Minibinder mutations against Sterile alpha motif domain-containing 3-like

The target was Sterile alpha motif domain-containing 3-like, from Teleostei.

Target sequence: MRITTIPLIPKFMSQLDKYTTKLPGVFRKKGGVAGRTINTLAVIDQNDTIATRRACHLKALAVYLNEDPGKLMKEYMDVNCDDAVRDMNQTVIGIYVAKHEGADVDDPPEDIGIVVEGVQVLQDLKDVANACALLFGIMYCLNLSYPSDLKYTFEFLQKILMELDVHRLSNKIQILKNKLLA

Starting binder: MKSKKELAEEFFKENPDFKEFVDKKVKKKYKKLLKKGLSKKEAKEKIKKEILEKLYDLIIVIVQ

Computed backbone of the complex, before any changes:
């Protein structure tokens, strides 16, 4: 019984931070549109907070794996407007970041939460990385299927960060793991 | 001193949409186990061991 004895948040964060020294170098060597997107993320996230760095690395991970970080996390200026409500109702899984209208770039979000199958299941979370760890935890505990458009991102979270059911890796994740360990 | 189950039940009271979502997933799994031939007792015990215990641990992480 592997997950019941593993402290989810400390394990997720320590493993993410462990690869923090290698991740930028591996990600910046990605070419094409994905590589340019990763470089833009690094410039925008020049804030020195650990929370910002972790969020940036999670977004860059998805981009590196040719997946859309916008499918994992999305900003809303008004979570109660019809467009936002409709979008969340159509969301299979995701993290939402709510900012009030008129928020400055430096203002912290009003809310960070989790949507699963159209339901806002958690709210008032600490930061994006915490939300990501908890989203993974919910999906793993309830044996939910990973969305196909984020399958490699979730494989990385499960098998590389959390080291759960690691007996087989996809080629893409094995290649990334090898680059991180070199 | 509150048990893991007591903390989870308080969390569910405070988060009714999450509780509803969890109940829906548990009910679906329960019905699937009955169709596979498990008795009611066997299905409930399997859900307890494979889902609920992990979920209670997750909730403790959320509330701390």
């Amino acid at each position: 019984m592997r997950i019941t004895t593993i402290p989810l948040i400390p394990k997720f964060m320590s493993q993410l931070d462990k690869y923090t020294t290698k991740l930028p170098g591996v990600f910046r060597k990605k070419g094409g549109v994905a590589g340019r997107t990763i470089n833009t993320l690094a410039v925008i996230d020049q804030n020195d907070t650990i929370a910002t760095r972790r969020a940036c690395h999670l977004k860059a991970l998805a981009v590196y794996l040719n997946e859309d970080p916008g499918k994992l996390m999305k900003e809303y200026m008004d979570v109660n407007c019809d467009d936002a409500v409709r979008d969340m109702n159509q969301t299979v899984i995701g993290i939402y970041v709510a900012k009030h209208e008129g928020a400055d770039v430096d203002d912290p979000p009003e809310d960070i939460g989790i949507v699963v199958e159209g339901v806002q299941v958690l709210q008032d979370l600490k930061d994006v990385a915490n939300a990501c760890a908890l989203l993974f935890g919910i999906m793993y505990c309830l044996n939910l299927s990973y969305p196909s458009d984020l399958k490699y991102t979730f494989e990385f979270l499960q098998k590389i960060l959390m080291e759960l059911d690691v007996h087989r890796l996809s080629n893409k994740i094995q290649i990334l793991k090898n680059k991180l360990l070199a | 001193m509150k048990s893991k189950k007591e903390l989870a039940e308080e969390f569910f009271k405070e988060n009714p949409d999450f509780k509803e979502f969890v109940d829906k997933k548990v009910k679906k799994k329960y019905k699937k186990l009955l169709k596979k031939g498990l008795s009611k007792k066997e299905a409930k015990e399997k859900i307890k061991k494979e889902i609920l215990e992990k979920l209670y641990d997750l909730i403790i992480v959320i509330v701390q």

All structures here were computed rather than measured, so every effect on binding is a prediction.

Step 1. We began in the binder's second helix, with p.Phe18Thr and p.Lys25Arg. Phe18 lay against target Val121 and Ile138, while Lys25 formed a salt bridge with target Glu117 and touched Leu144. With these mutations, the binder was expected to bind less tightly, so the starting design remained the parent sequence. Arg25 preserved the lysine's contacts. Thr18 hydrogen-bonded to the backbone of target Val121 but no longer reached Ile138, and binder Phe21 traded target Leu144 for Val119. Lost hydrophobic cover may have mattered, though neither mutation was tested alone.

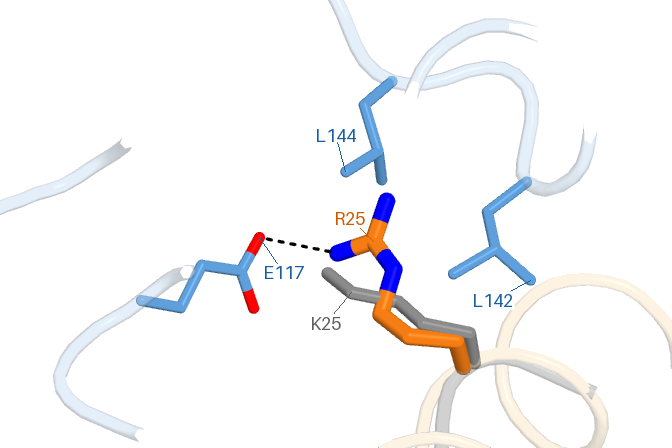
The p.Lys25Arg site, with the old side chain in gray, the new one in orange, and target Glu117, Leu142 and Leu144 in blue. Each close-up shows one of several predicted models, with close polar atoms joined by dashes; a bond that most other predictions lack is treated as absent in the text.

Step 2. In the third helix, p.Leu58Phe enlarged a residue resting on target Gly137, Ile138 and Cys141. Relative to the parent sequence, it seemed to disfavor modeled complex formation and was dropped. Yet Phe58 additionally reached target Leu8 and Leu134, and binder Lys54 gained hydrogen bonds, although binder Phe21 lost target Leu144. The contacts offered no clear explanation; perhaps the ring fitted less comfortably than leucine.

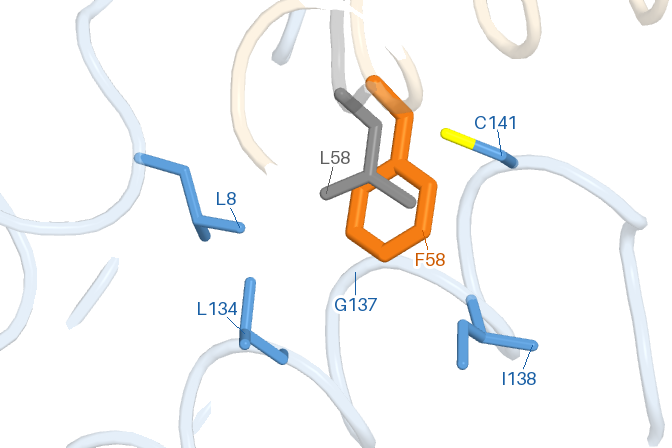
Binder p.Leu58Phe beside target Leu8, Leu134, Gly137, Ile138 and Cys141.

Step 3. Near the end of that helix, p.Val61Asp replaced a valine touching target Ile9. This acidic substitution strengthened predicted binding and entered the parent sequence. Asp61 still touched target Ile9, reached Pro7 and hydrogen-bonded to the backbone of Leu8. Backbone NH groups at the start of a helix often lack partners, so a carboxylate probably supplied something valine could not.

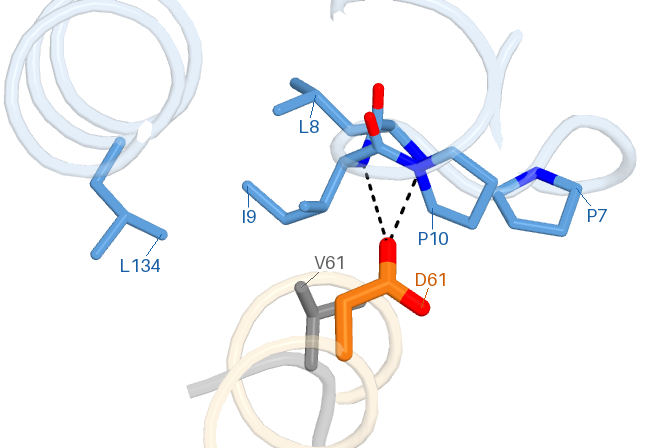
Binder p.Val61Asp beside target Pro7, Leu8, Ile9 and Pro10.

Step 4. Back in the second helix came p.Asp17Asn and p.Phe21Leu. Asp17 only grazed target Val119 and Gln120, whereas Phe21 spread across target Val116, Glu117, Val121, Leu142 and Leu144. With this pair, the binder was expected to bind more tightly, and both were carried forward. Asn17 settled against target Val119 and hydrogen-bonded to the Gln120 backbone. Leu21 kept target Val116, Val121 and Leu142, and binder Lys24 gained a salt bridge to target Glu117. The amide's ability to donate a hydrogen bond, a snugger leucine, or both could have helped.

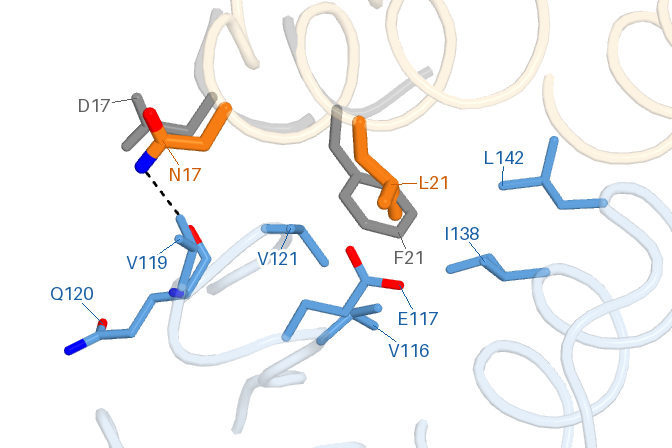
Binder p.Phe21Leu and p.Asp17Asn near target Val116, Glu117, Val119, Gln120, Val121 and Leu142.

Step 5. Next we combined p.Phe18Trp, p.Lys49Tyr, p.Leu55Ile and p.Leu58Gly. Phe18 had been touching target Val121, Leu122 and Ile138, and Leu58 target Leu8, Gly137, Ile138 and Cys141. Leu55 brushed target Cys141, and Lys49 had no lasting partner. Compared with the parent sequence, the set seemed to strongly disfavor complex formation in the model and was discarded. No reliable arrangement of the complex emerged. Glycine removes a side chain and tends to destabilize helices, making it a plausible cause, but the bulky tryptophan could also have contributed.

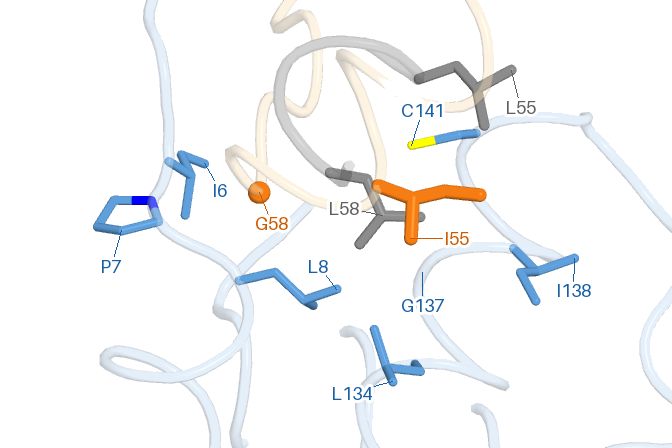
Binder p.Leu58Gly and p.Leu55Ile near target Leu8, Leu134, Gly137, Ile138 and Cys141.

Step 6. Here p.Lys24Ile accompanied p.Leu55Ile, altering the lysine paired with target Glu117 and the leucine brushing target Cys141. These two substitutions left predicted binding about as it was, and the parent sequence stood. Ile24 made no steady contact, while Ile55 nestled against target Cys141 and Leu142. Binder Leu58 lost target Leu8, and binder Asp61 lost target Ile9. Either gains balanced losses, or the salt bridge was worth little.

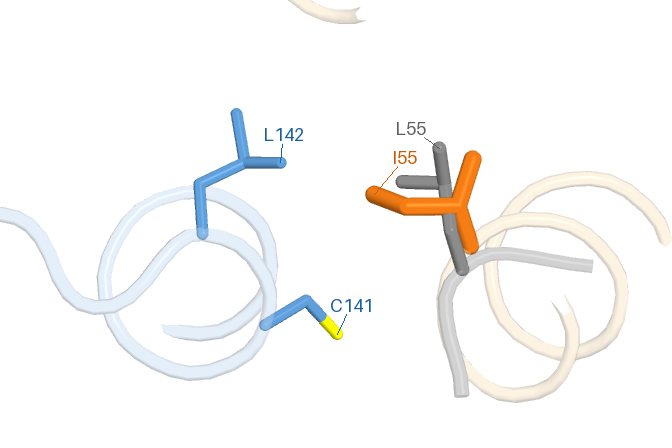
Binder p.Leu55Ile beside target Cys141 and Leu142.

Step 7. This step joined p.Asn15Ile, p.Lys25Ser, p.Leu58Gln and p.Asp61Asn. Asn15, in a loop, touched target Leu122, and Lys25 met target Glu117, Leu142 and Leu144. Leu58 covered the patch around target Ile138, while Asp61 hydrogen-bonded to the backbone of target Leu8 and Ile9. With these mutations, the binder was expected to bind far less tightly, and none was kept. The complex could not be modeled with confidence. Removing interface charges while placing a polar amide on a hydrophobic patch may have undermined several anchors at once.

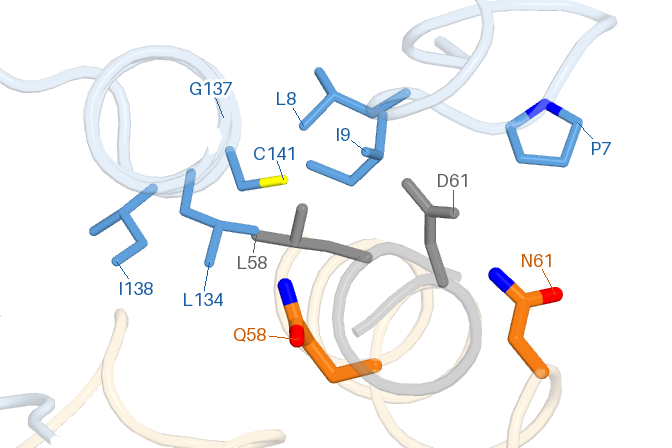
Binder p.Leu58Gln and p.Asp61Asn, overlaid on the parent's pose, near target Pro7, Leu8, Ile9, Gly137, Ile138 and Cys141.

Step 8. We then came to p.Phe18Leu, p.Lys25His, p.Leu55Met and p.Asp61Glu. The old residues sat, respectively, on the target's Val121 patch, against its Glu117, at the edge of its Cys141, and along its Leu8 and Ile9 backbone. Relative to the parent sequence, the combination seemed to favor modeled complex formation, and it became the new parent. Leu18 touched only target Val121. His25 hydrogen-bonded to target Glu117 and stayed against Leu142 and Leu144, Met55 lay on target Cys141 and Leu142, and Glu61 preserved the aspartate's contacts. Binder Asn15 exchanged target Leu122 for a hydrogen bond to Gln123, while binder Leu58 lost target Leu8 and Cys141. The overall fit may have improved, but no single mutation could be credited.

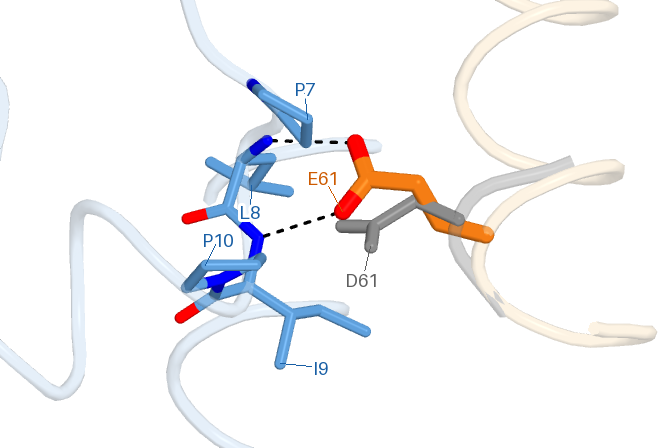
Binder p.Asp61Glu beside target Pro7, Leu8, Ile9 and Pro10.

Step 9. Farther along the second helix, p.Lys36Gln changed a residue with no regular target partner. This removal of a charge left predicted binding essentially unchanged and was not adopted. Gln36 found no partner either, presumably because it lay away from the interface.

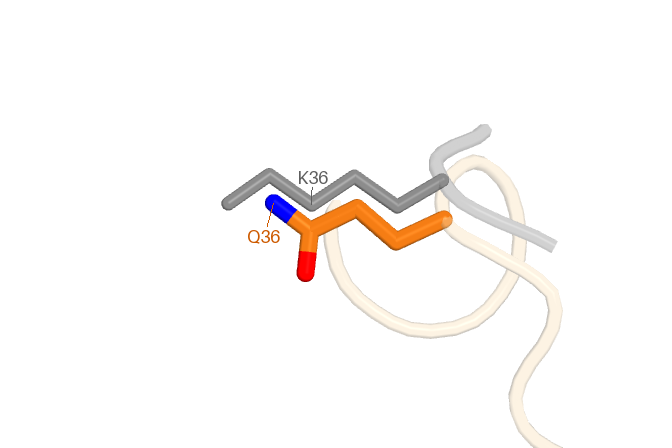
Binder p.Lys36Gln, with no target residue near enough to be drawn.

Step 10. Next were p.Leu21Arg and p.Ile62Val. Leu21 lay among target Val116, Glu117, Val121 and Leu142, and Ile62 rested on target Leu134. With this pair, the binder was expected to bind less tightly, so the parent sequence stayed. Val62 kept its contact. Arg21 formed a salt bridge with target Glu117 and touched Val119, but abandoned Val116, Val121 and Leu142. The charge pair probably did not repay the lost packing, although the shorter valine may have cost something too.

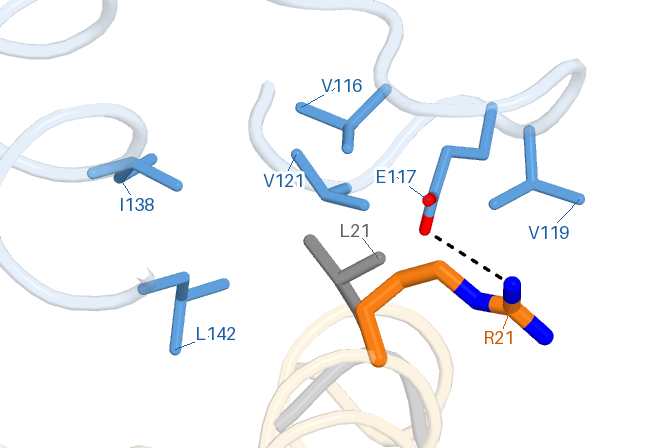
Binder p.Leu21Arg near target Val116, Glu117, Val119, Val121 and Leu142.

Step 11. This step combined p.Leu18Glu, p.Leu21Val, p.Lys24Glu and p.Asp57Ser. Both leucines touched target Val121, Lys24 paired with target Glu117, and Asp57 had no consistent contact. Against the parent sequence, the set seemed to greatly disfavor predicted complex formation and was set aside. No dependable binding geometry was found. Plausibly, Glu18 brought charge onto a hydrophobic surface while Glu24 repelled target Glu117.

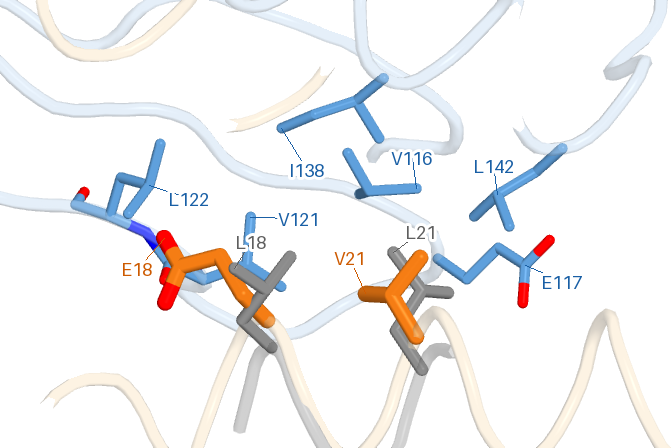
Binder p.Leu21Val and p.Leu18Glu, overlaid on the parent's pose, near target Val116, Glu117, Val121, Leu122, Ile138 and Leu142.

Step 12. Here p.Leu21Val came with p.Leu58Arg. Leu21 occupied the patch formed by target Val116, Val121 and Leu142, and Leu58 covered target Leu134, Gly137 and Ile138. These changes on both contact helices weakened predicted binding and were rejected. The binder docked differently, with Val21 on target Val121, Leu122 and Ile138, and Arg58 hydrogen-bonding to target Asn143 and the Tyr140 backbone. The shift suggested that one or both leucines had helped fix the binder's position.

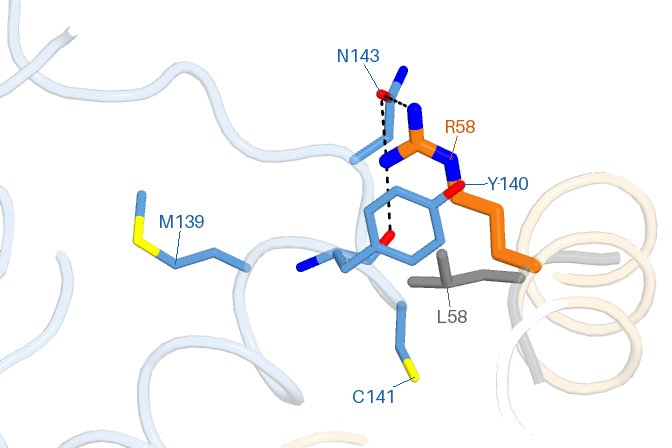
Binder p.Leu58Arg, with the old binder overlaid on the new pose, near target Met139, Tyr140, Cys141 and Asn143.

Step 13. We next paired p.Leu18Met with p.Lys24Ala, replacing the residues that met target Val121 and Glu117, respectively. With these mutations, the binder was expected to bind about as tightly, and the parent sequence was retained. Met18 extended to target Leu122 and Ile138, binder Leu58 regained target Cys141, and Ala24 lost the salt bridge. As in step 6, that bridge appeared dispensable, though added packing could again have masked its loss.

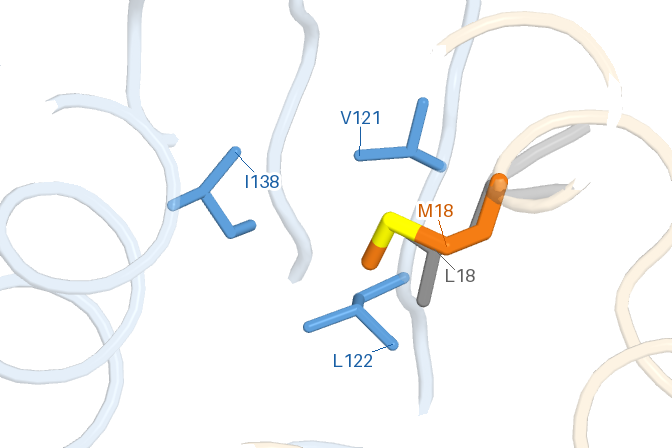
Binder p.Leu18Met beside target Val121, Leu122 and Ile138.

Step 14. A single mutation, p.Leu21Tyr, put a ring where leucine touched target Val116, Glu117, Val121 and Leu142. Relative to the parent sequence, it seemed to disfavor modeled complex formation and was not kept. Tyr21 hydrogen-bonded to target Glu117 and reached Leu144, but left Val121. Binder Asn17 also lost target Val121, and binder His25 swapped its hydrogen bond from target Glu117 to the Leu142 backbone. The ring apparently unsettled its neighbors, consistent with a site better suited to leucine.

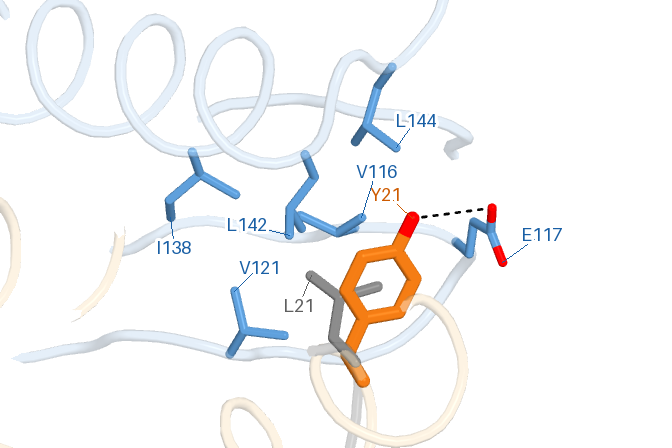
Binder p.Leu21Tyr near target Val116, Glu117, Val121, Leu142 and Leu144.

Step 15. This step brought together p.Phe11Ile, p.Asn17Phe, p.Glu53Tyr and p.Glu61Val. Phe11, in the first helix, touched target Leu122, and Glu53 had no steady partner. Asn17 hydrogen-bonded to the target backbone at Gln120, as Glu61 did at Leu8 and Ile9. These hydrophobic and aromatic replacements weakened predicted binding, leaving the parent sequence in place. Ile11 and Tyr53 made no lasting contacts, Phe17 lay on target Val119 and Val121, and Val61 touched only target Ile9. Losing the backbone hydrogen bonds was a likely cause, in keeping with step 3.

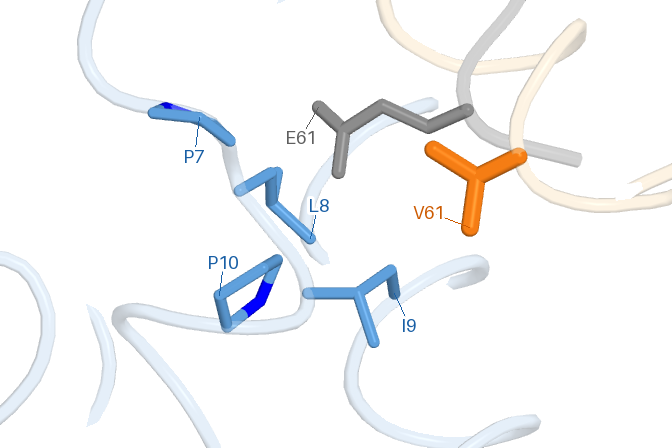
Binder p.Glu61Val beside target Pro7, Leu8, Ile9 and Pro10.

The best design was therefore the one from step 8, carrying p.Asp17Asn, p.Phe18Leu, p.Phe21Leu, p.Lys25His, p.Leu55Met and p.Val61Glu. It was predicted to bind far better than the starting binder, through a confidently modeled interface.

Final binder: MKSKKELAEEFFKENPNLKELVDKHVKKKYKKLLKKGLSKKEAKEKIKKEILEKMYDLIIEIVQ

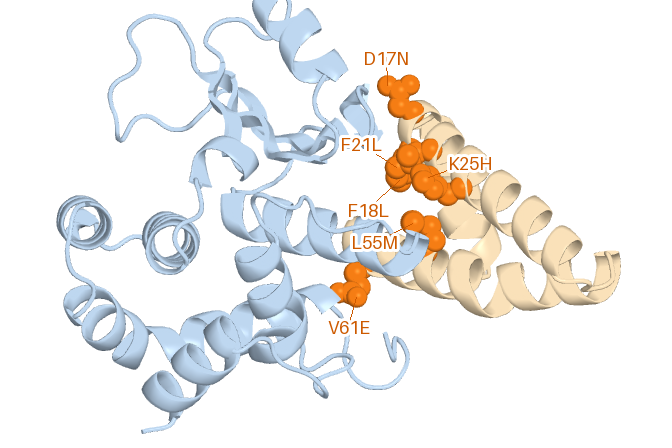
The whole final complex, with the target in pale blue, the binder in pale orange, and side chains that differ from the start as orange spheres.

What, then, did this target want? The predictions favored medium-sized hydrophobic side chains at the center: binder Leu21 on target Val116, Val121 and Leu142, and binder Leu58 on target Leu134, Gly137 and Ile138. Around them, binder Phe11, Leu18, Met55 and Ile62 extended the packing, with methionine apparently acceptable at 18. At the edges, the predictions favored hydrogen bonds, most clearly from an acidic residue at binder position 61 to the target backbone around Leu8. Binder Asn17 at target Gln120 and binder His25 at target Glu117 also belonged to favored combinations, while binder Lys24 seemed optional. The predictions argued against tyrosine at binder position 21 and phenylalanine at 58, despite their new contacts. Less certainly, since other mutations came along, they argued against shrinking either leucine, or putting polar or charged side chains at 18, 21 or 58.